Designing a minibinder for a PepSY domain-containing protein

The target is a PepSY domain-containing protein from Actinomycetes.

Target sequence: MKAIEAAAGALPDGKVFDVEHANDGWEIKVASNGQEHKVRVSRDGARILGKQQTAKPSDDLAKAEQASVDAVKALRSAQQRQPGELDEMEIDRAADGTVVWEVGLRDGTATEHEVIVDAKTGEVR

Starting binder sequence: SSSSNLEKLRAAVEEAFEEAREAYEDYEKGNGSKDNEEIKEEFSFATEEFAEAMAEGGTEESYKSLQENFQEFIKEVKALAKQ

Structure prediction before any mutation:
């Protein structure tokens, strides 16, 4: 949660659309002014370790721009269905063509559970 | 033209990388990192992005972003070395 907010705040009108572990911290992709940025954040979310505008934005940038539900809201909705700590999350396109959040959560058993959140409505699927 | 500008930016990024690497090595030798994992992670991130850009090519904006990362790293590491 804190890392997502830090990464979004590191760029003008930043919209987080991908969150993954990287080394001891987080690697977060942020859309800002139509460009994709990679932001490395410390494990506790307190510090931006670096940010880099990518040369070859991923296909996910366009999907991120279609989302009405931001990463924080999607994470909270997913955690209500499936208690756990964030492992990873990303914007994606479902088989029916709709844009969704894929949220990976780990509970105390170290099992990762995936929760799908509609990126337009916020409904957990 | 834009091709000549990209070549200049690429060369500047390479130079910035070398300066950052030297600053990091000096920091490790002179002060010992004192287990400063965040400085290590900052350099690792910038180096990974640099290696990718050198292998695949960059844009003016991505090269400038790399320069900024290395320049900020150098400033930070030199400030820590004074402590």
């Amino acid at each position: 949660m804190k890392a997502i907010e830090a990464a979004a705040g590191a760029l003008p009108d930043g919209k987080v659309f991908d969150v993954e572990h990287a080394n001891d911290g987080w690697e977060i992709k942020v859309a800002s002014n139509g460009q994709e940025h990679k932001v490395r954040v410390s494990r506790d979310g307190a510090r931006i370790l670096g940010k880099q505008q990518t040369a070859k934005p991923s296909d996910d940038l366009a999907k991120a721009e279609q989302a009405s539900v931001d990463a924080v809201k999607a994470l909270r909705s997913a955690q209500q269905r499936q208690p756990g700590e964030l492992d990873e999350m990303e914007i994606d396109r479902a088989a029916d063509g709709t844009v969704v959040w894929e949220v990976g959560l780990r509970d105390g058993t170290a099992t990762e559970h995936e929760v799908i959140v509609d990126a337009k409505t916020g409904e957990v699927r | 033209s834009s091709s000549s500008n990209l070549e200049k930016l690429r060369a500047a990024v390479e130079e910035a990388f070398e300066e950052a690497r030297e600053a990091y090595e000096d920091y490790e030798k002179g002060n010992g990192s004192k287990d400063n994992e965040e400085i290590k992670e900052e350099f690792s991130f910038a180096t990974e992005e640099f290696a990718e850009a050198m292998a695949e090519g960059g844009t003016e904006e991505s090269y400038k972003s790399l320069q900024e990362n290395f320049q900020e790293f150098i400033k930070e590491v030199k400030a820590l070395a004074k402590q």

Nothing here is measured in a lab: the structures are computed, and every effect is judged from a predicted interface.

1. Problem: Would the binder with E48R and N69Y be predicted to bind less well than the reference, meaning the best design so far? Solution: Yes, far less well. In the starting design, E48 in helix 2 forms a salt bridge with target R40, while N69 in helix 3 hydrogen-bonds to target Q52 and the backbone of K51. The candidate has no reliable placement on the target. Arginine probably repels R40, and tyrosine may be too long to reproduce asparagine's bonds, but the two effects cannot be separated.

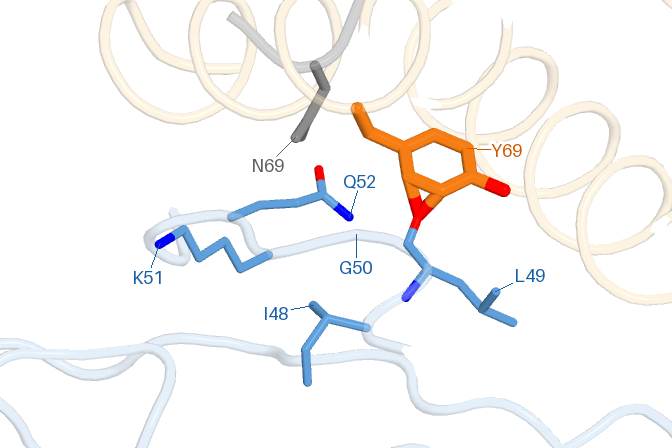
N69Y near target K51 and Q52, with the old side chain gray, the new one orange and target residues blue. Throughout, dashed lines are the polar contacts of just the one model drawn; the text goes by what most predictions agree on, which may be fewer bonds.

2. Problem: Is the modelled interaction likely to be reinforced by E41L, F45P and S62K? Solution: No, it is likely to be badly undermined. In helix 2, E41 bonds to target N23 and R40, and F45 lies against target K38, R40, G50, K51 and Q52. S62 in helix 3 shares a backbone hydrogen bond with target Q52. The candidate's position is uncertain. Leucine cannot make glutamate's polar bonds, and proline both removes the aromatic ring and tends to break helices, so several causes are plausible.

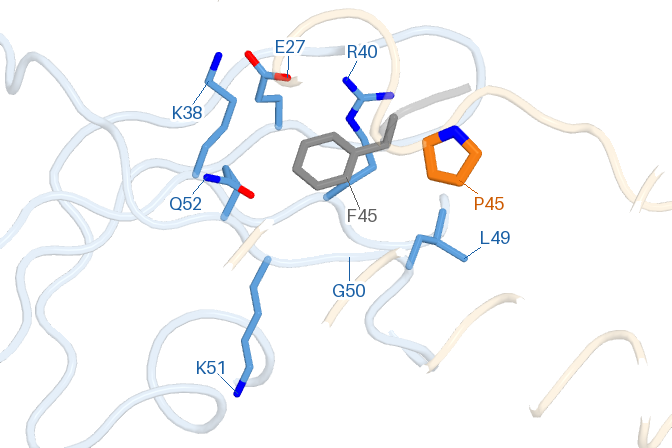
F45P near target K38, R40 and Q52, with the candidate laid onto the earlier pose.

3. Problem: How does the candidate with S44N, G58Y and S65L compare with the reference in predicted affinity? Solution: It falls far short. Binder S44 in helix 2 only grazes target N23, as loop residue G58 does target A55. S65 in helix 3 does more, hydrogen-bonding to target Q52 and the backbone of Q53. No dependable complex emerges. Leucine has no hydroxyl for those bonds, and replacing a flexible glycine may also strain the loop.

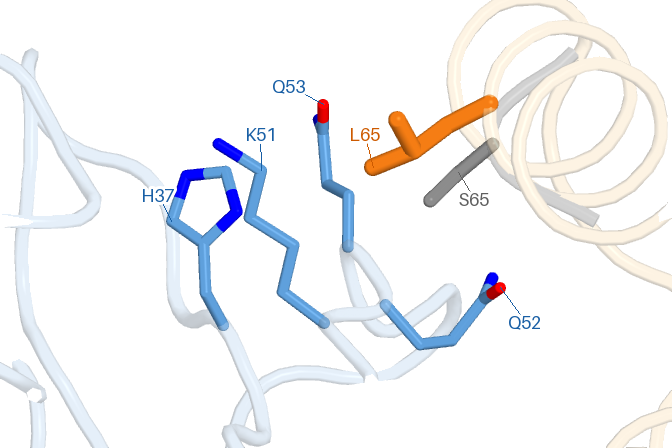
S65L near target K51, Q52 and Q53, with the candidate laid onto the earlier pose.

4. Problem: Is the candidate with E41M, F45M and E49I better, worse or the same for predicted binding? Solution: Much worse. These helix 2 substitutions remove the acids that pair with target R40 and K38, and exchange the ring between them for a flexible chain. The binder no longer docks convincingly. An entirely hydrophobic trio may be a poor match for this charged stretch of the target's strands.

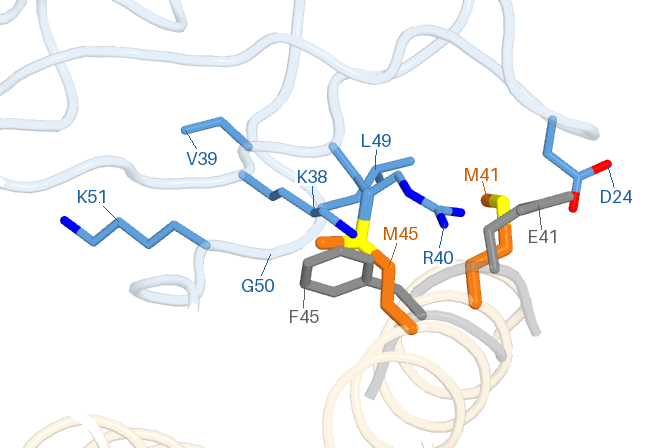
F45M and E41M near target D24, K38 and R40.

5. Problem: Would G57F, G58F and E61S be expected to weaken binding? Solution: Yes, severely. The binder's two loop glycines merely brush target A55, and E61 in helix 3 hardly reaches target Q53. Such faint contacts do not explain why the candidate lacks a trustworthy pose. Glycine allows backbone angles that phenylalanine resists, so the substitutions may disturb the turn between helices 2 and 3.

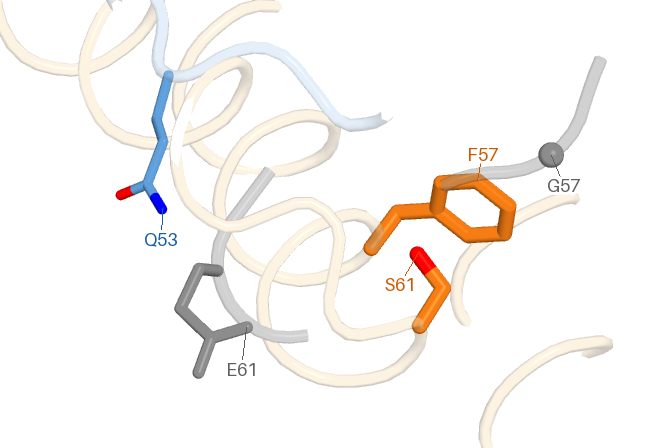
E61S and G57F with target Q53, with the candidate laid onto the earlier pose.

6. Problem: Are F45Y, E49P and G58S likely to reinforce the predicted interaction? Solution: No, they are likely to undermine it greatly. Binder E49 forms a salt bridge with target K38 and rests against Q52, one helical turn from F45. The candidate finds no settled position. Proline removes that charge and may kink helix 2. Tyrosine keeps an aromatic ring, but this combination cannot show whether it, or serine in the loop, would be tolerated alone.

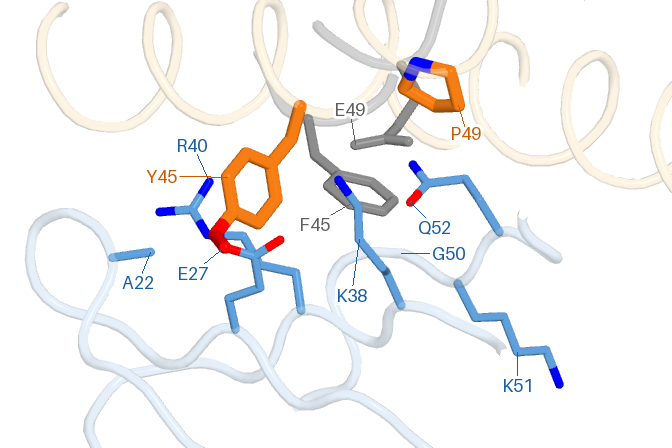
F45Y and E49P near target K38, R40 and Q52.

7. Problem: How does the candidate with E37K and E38D compare with the reference in computed affinity? Solution: It outperforms the reference. Binder E37 in helix 2 sits near target D24, one negative charge beside another. K37 makes no consistent contact in this model, but it removes that pairing. The shorter D38 keeps glutamate's salt bridge with target R47 and its contacts with R47 and L49. Relief of repulsion is a plausible explanation, though neither substitution is tested alone. Both carry forward in the new reference.

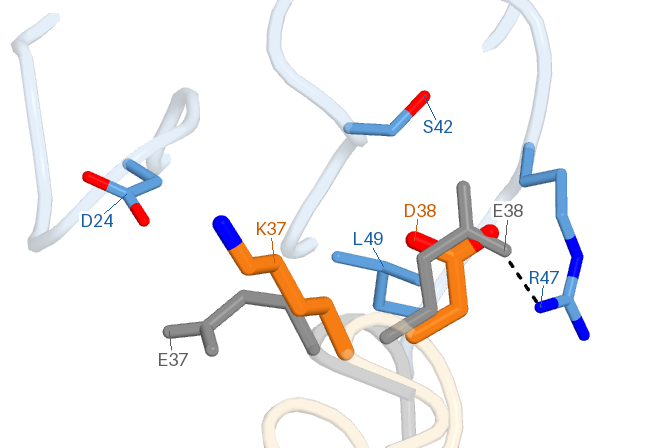
E38D and E37K near target D24, R47 and L49.

8. Problem: Is the T59A candidate better, worse or the same for modelled binding? Solution: Worse. T59, in the binder's loop before helix 3, rests against target A55, and alanine does too, so the contacts do not explain the decline. A larger, polar side chain may help support the loop. The reference keeps T59.

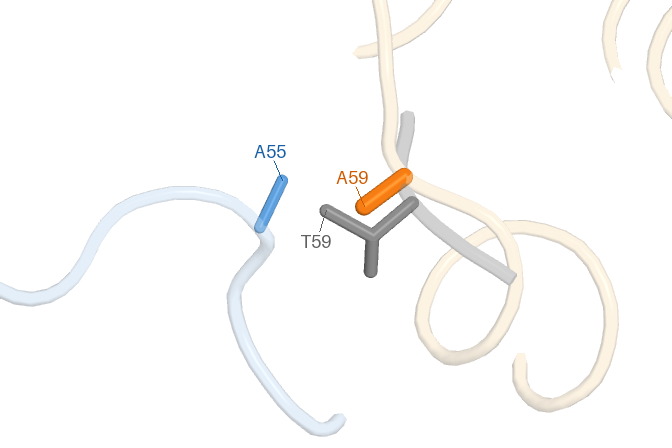
T59A beside target A55.

9. Problem: Would the E42M candidate be predicted to bind less well than the reference? Solution: No, it would bind far better. Binder E42 in helix 2 forms a salt bridge with target R47 and lies against L49. Methionine gives up the bridge and keeps the L49 contact. A hydrophobic chain probably suits that leucine better than a charged one does, and R47 has another partner in binder D38. Elsewhere, binder K37 gains a salt bridge with target D24, S65 gains packing against target Q52 while L66 loses it, and E48 comes near the like-charged target E27. E42M joins the reference.

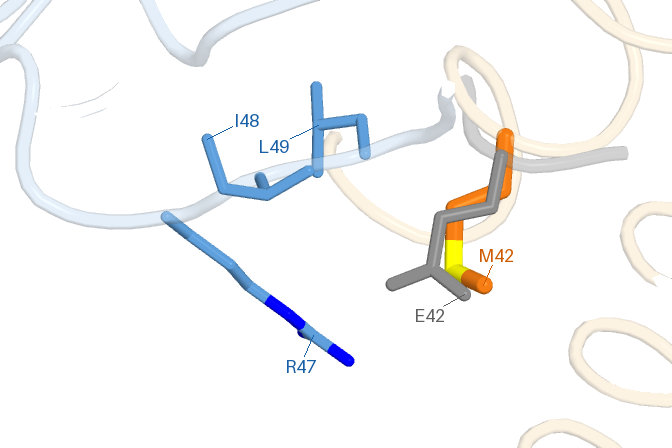
E42M near target R47 and L49.

10. Problem: Is the computed interaction likely to be reinforced by S65D? Solution: No, it is likely left about as it is. Binder S65 now hydrogen-bonds to target Q52 and the backbones of K51 and Q53. Aspartate keeps only the Q53 bond, along with packing against Q52. Binder L66 regains contact with Q52, while S62 loses target A55. Either small polar residue seems adequate here, and the reference is unchanged.

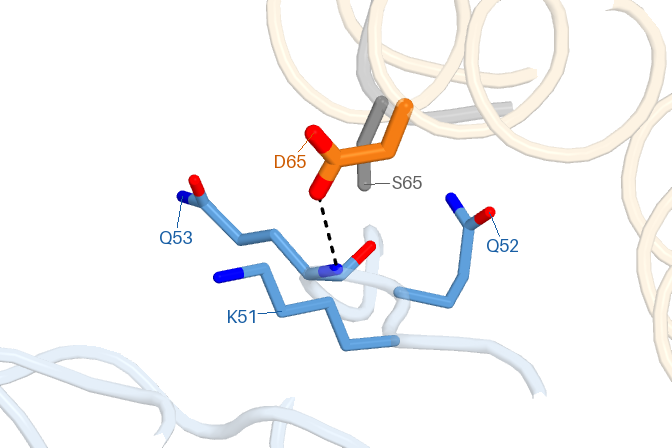
S65D beside target K51, Q52 and Q53.

11. Problem: How does the candidate with E41D, E49N and S65D compare with the reference in expected affinity? Solution: It outperforms the reference. Binder D41 loses the salt bridge with target R40 but still hydrogen-bonds to N23 and touches L49. N49 trades a salt bridge with target K38 for a hydrogen bond, stays against Q52, and removes a negative charge near target E27. D65 behaves as before. Nearby, binder K37 and L66 gain packing, D38 and S62 lose some, and L66 loses its backbone bond to target Q52. Since S65D alone makes little difference, the gain may come from the shorter helix 2 side chains or reduced repulsion, though the combination could matter. All three carry forward.

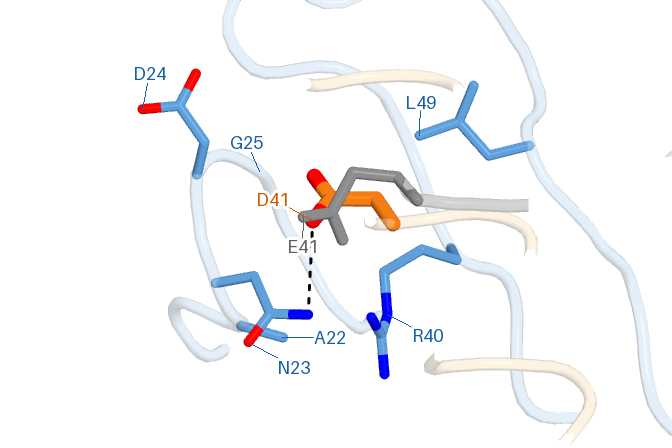
E41D near target N23, R40 and L49.

12. Problem: Is the E18A candidate better, worse or the same for predicted binding? Solution: About the same. Position 18 is in the binder's helix 1, where neither glutamate nor alanine has a lasting contact with the target. Both suit a helix, so little change is unsurprising. The reference keeps E18.

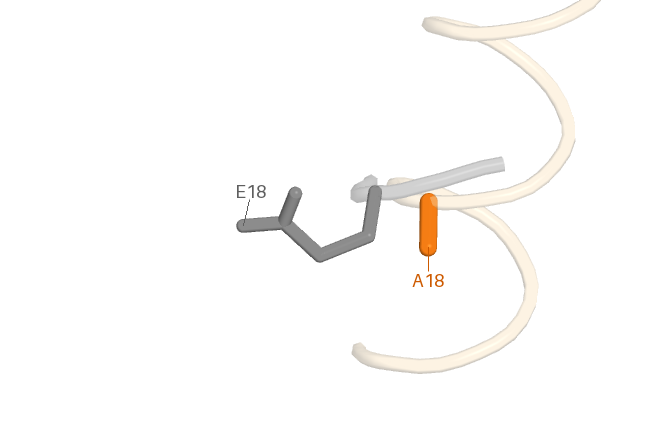
E18A, with no target residue close enough to draw.

13. Problem: Would the T59N candidate be expected to bind less well than the reference? Solution: No, about as well. Asparagine in the binder's loop touches target A55 just as threonine does. Together with the earlier alanine result, this suggests that a modest polar side chain suits the position, although the two are tested on different references. T59 stays.

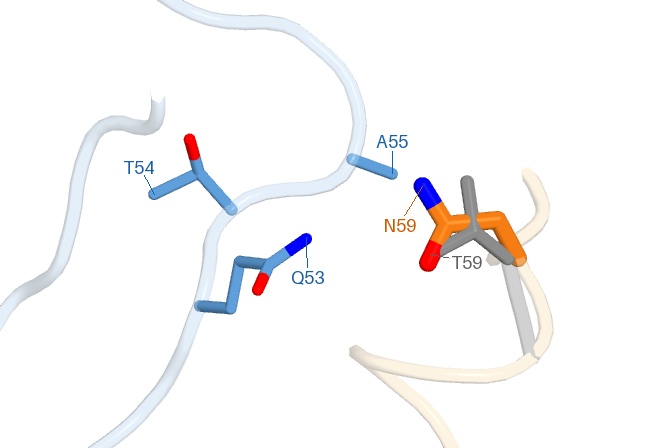
T59N near target Q53, T54 and A55.

14. Problem: Are L66Y and N69Y likely to reinforce the modelled interaction? Solution: No, they are likely to undermine it sharply. Both tyrosines in helix 3 lie against target Q52, but N69's hydrogen bonds to Q52 and the K51 backbone are gone. Binder F45 and S62 also lose their links to Q52, and T59 leaves target A55. The two large rings probably crowd the helix away from the strand. N69Y appears in both this setback and the first candidate's, but never alone, so its share is uncertain.

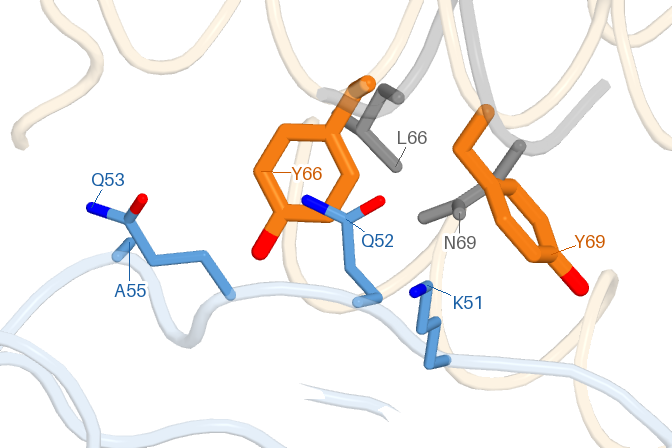
N69Y and L66Y near target K51 and Q52, with the old binder laid onto the new pose.

15. Problem: How does the S62V candidate compare with the reference in predicted affinity? Solution: It matches the reference closely. Valine in helix 3 keeps the backbone hydrogen bond with target Q52 and adds packing against Q53 and A55. Binder E52 and E56 pick up contacts with target A55 and K56 respectively, while T59 loses A55. Extra contact at this edge apparently adds little, and S62 stays.

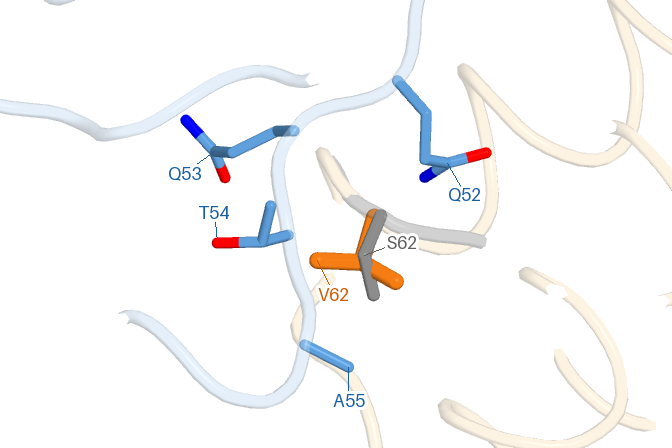
S62V near target Q52, Q53 and A55.

16. Problem: Is the candidate with F45E, E61H and D65Y better, worse or the same for computed binding? Solution: Far worse. In the reference, F45 covers the middle of the site, E61 touches target Q53, and D65 hydrogen-bonds to that residue's backbone. The candidate cannot be placed with confidence. Despite target K38 and R40 nearby, glutamate probably cannot replace the ring's broad packing, and tyrosine may be too bulky at position 65. No single substitution can be blamed.

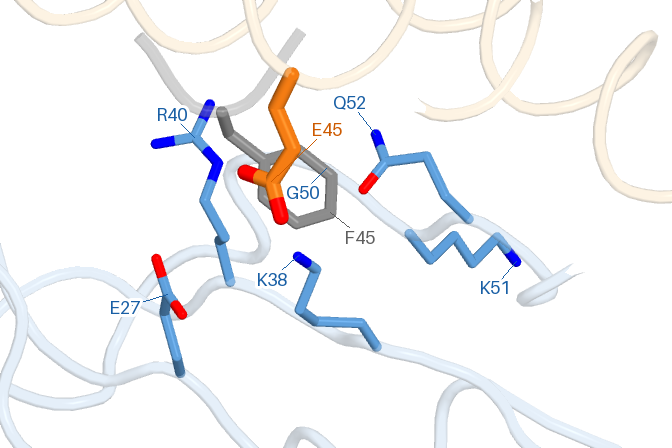
F45E near target E27, K38, R40 and Q52.

The best design overall is candidate 11, which carries E37K, E38D, E41D, E42M, E49N and S65D. Its modelled interface is confident, and it is predicted to bind far better than the start.

Final binder sequence: SSSSNLEKLRAAVEEAFEEAREAYEDYEKGNGSKDNKDIKDMFSFATENFAEAMAEGGTEESYKDLQENFQEFIKEVKALAKQ

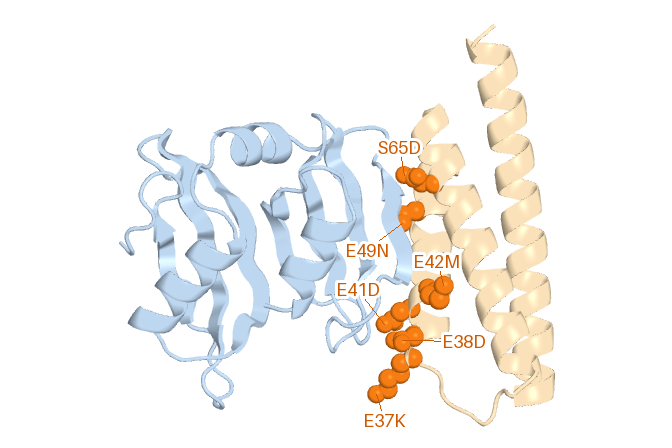
The final complex, with the target pale blue, the binder pale orange and side chains that differ from the start as orange spheres.

What does this target want from a binder? The predictions favor a helix 2 with hydrophobic side chains at two spots: F45 across target K38, R40 and G50 to Q52, and M42 against target L49. Methionine at 42 is the only large gain traced to a single substitution. Every candidate replacing F45 fares far worse, though always with other changes.

Around them, the models favor polar partners. Binder D38 and E76 pair with target R47, E48 with R40, and E52 with K38. Short side chains at D41 and N49 hydrogen-bond to target N23 and K38, and K37 complements target D24. Along target K51 to Q53, helix 3 does well with N69, serine or aspartate at 65, leucine at 66, and serine or valine at 62.

The predictions argue against an acid at 42 and alanine at 59. Less directly, since the evidence comes from combined substitutions, they discourage an acid at 37, arginine at 48, proline in helix 2, bulky replacements for the loop glycines, and large side chains at 65, 66 and 69.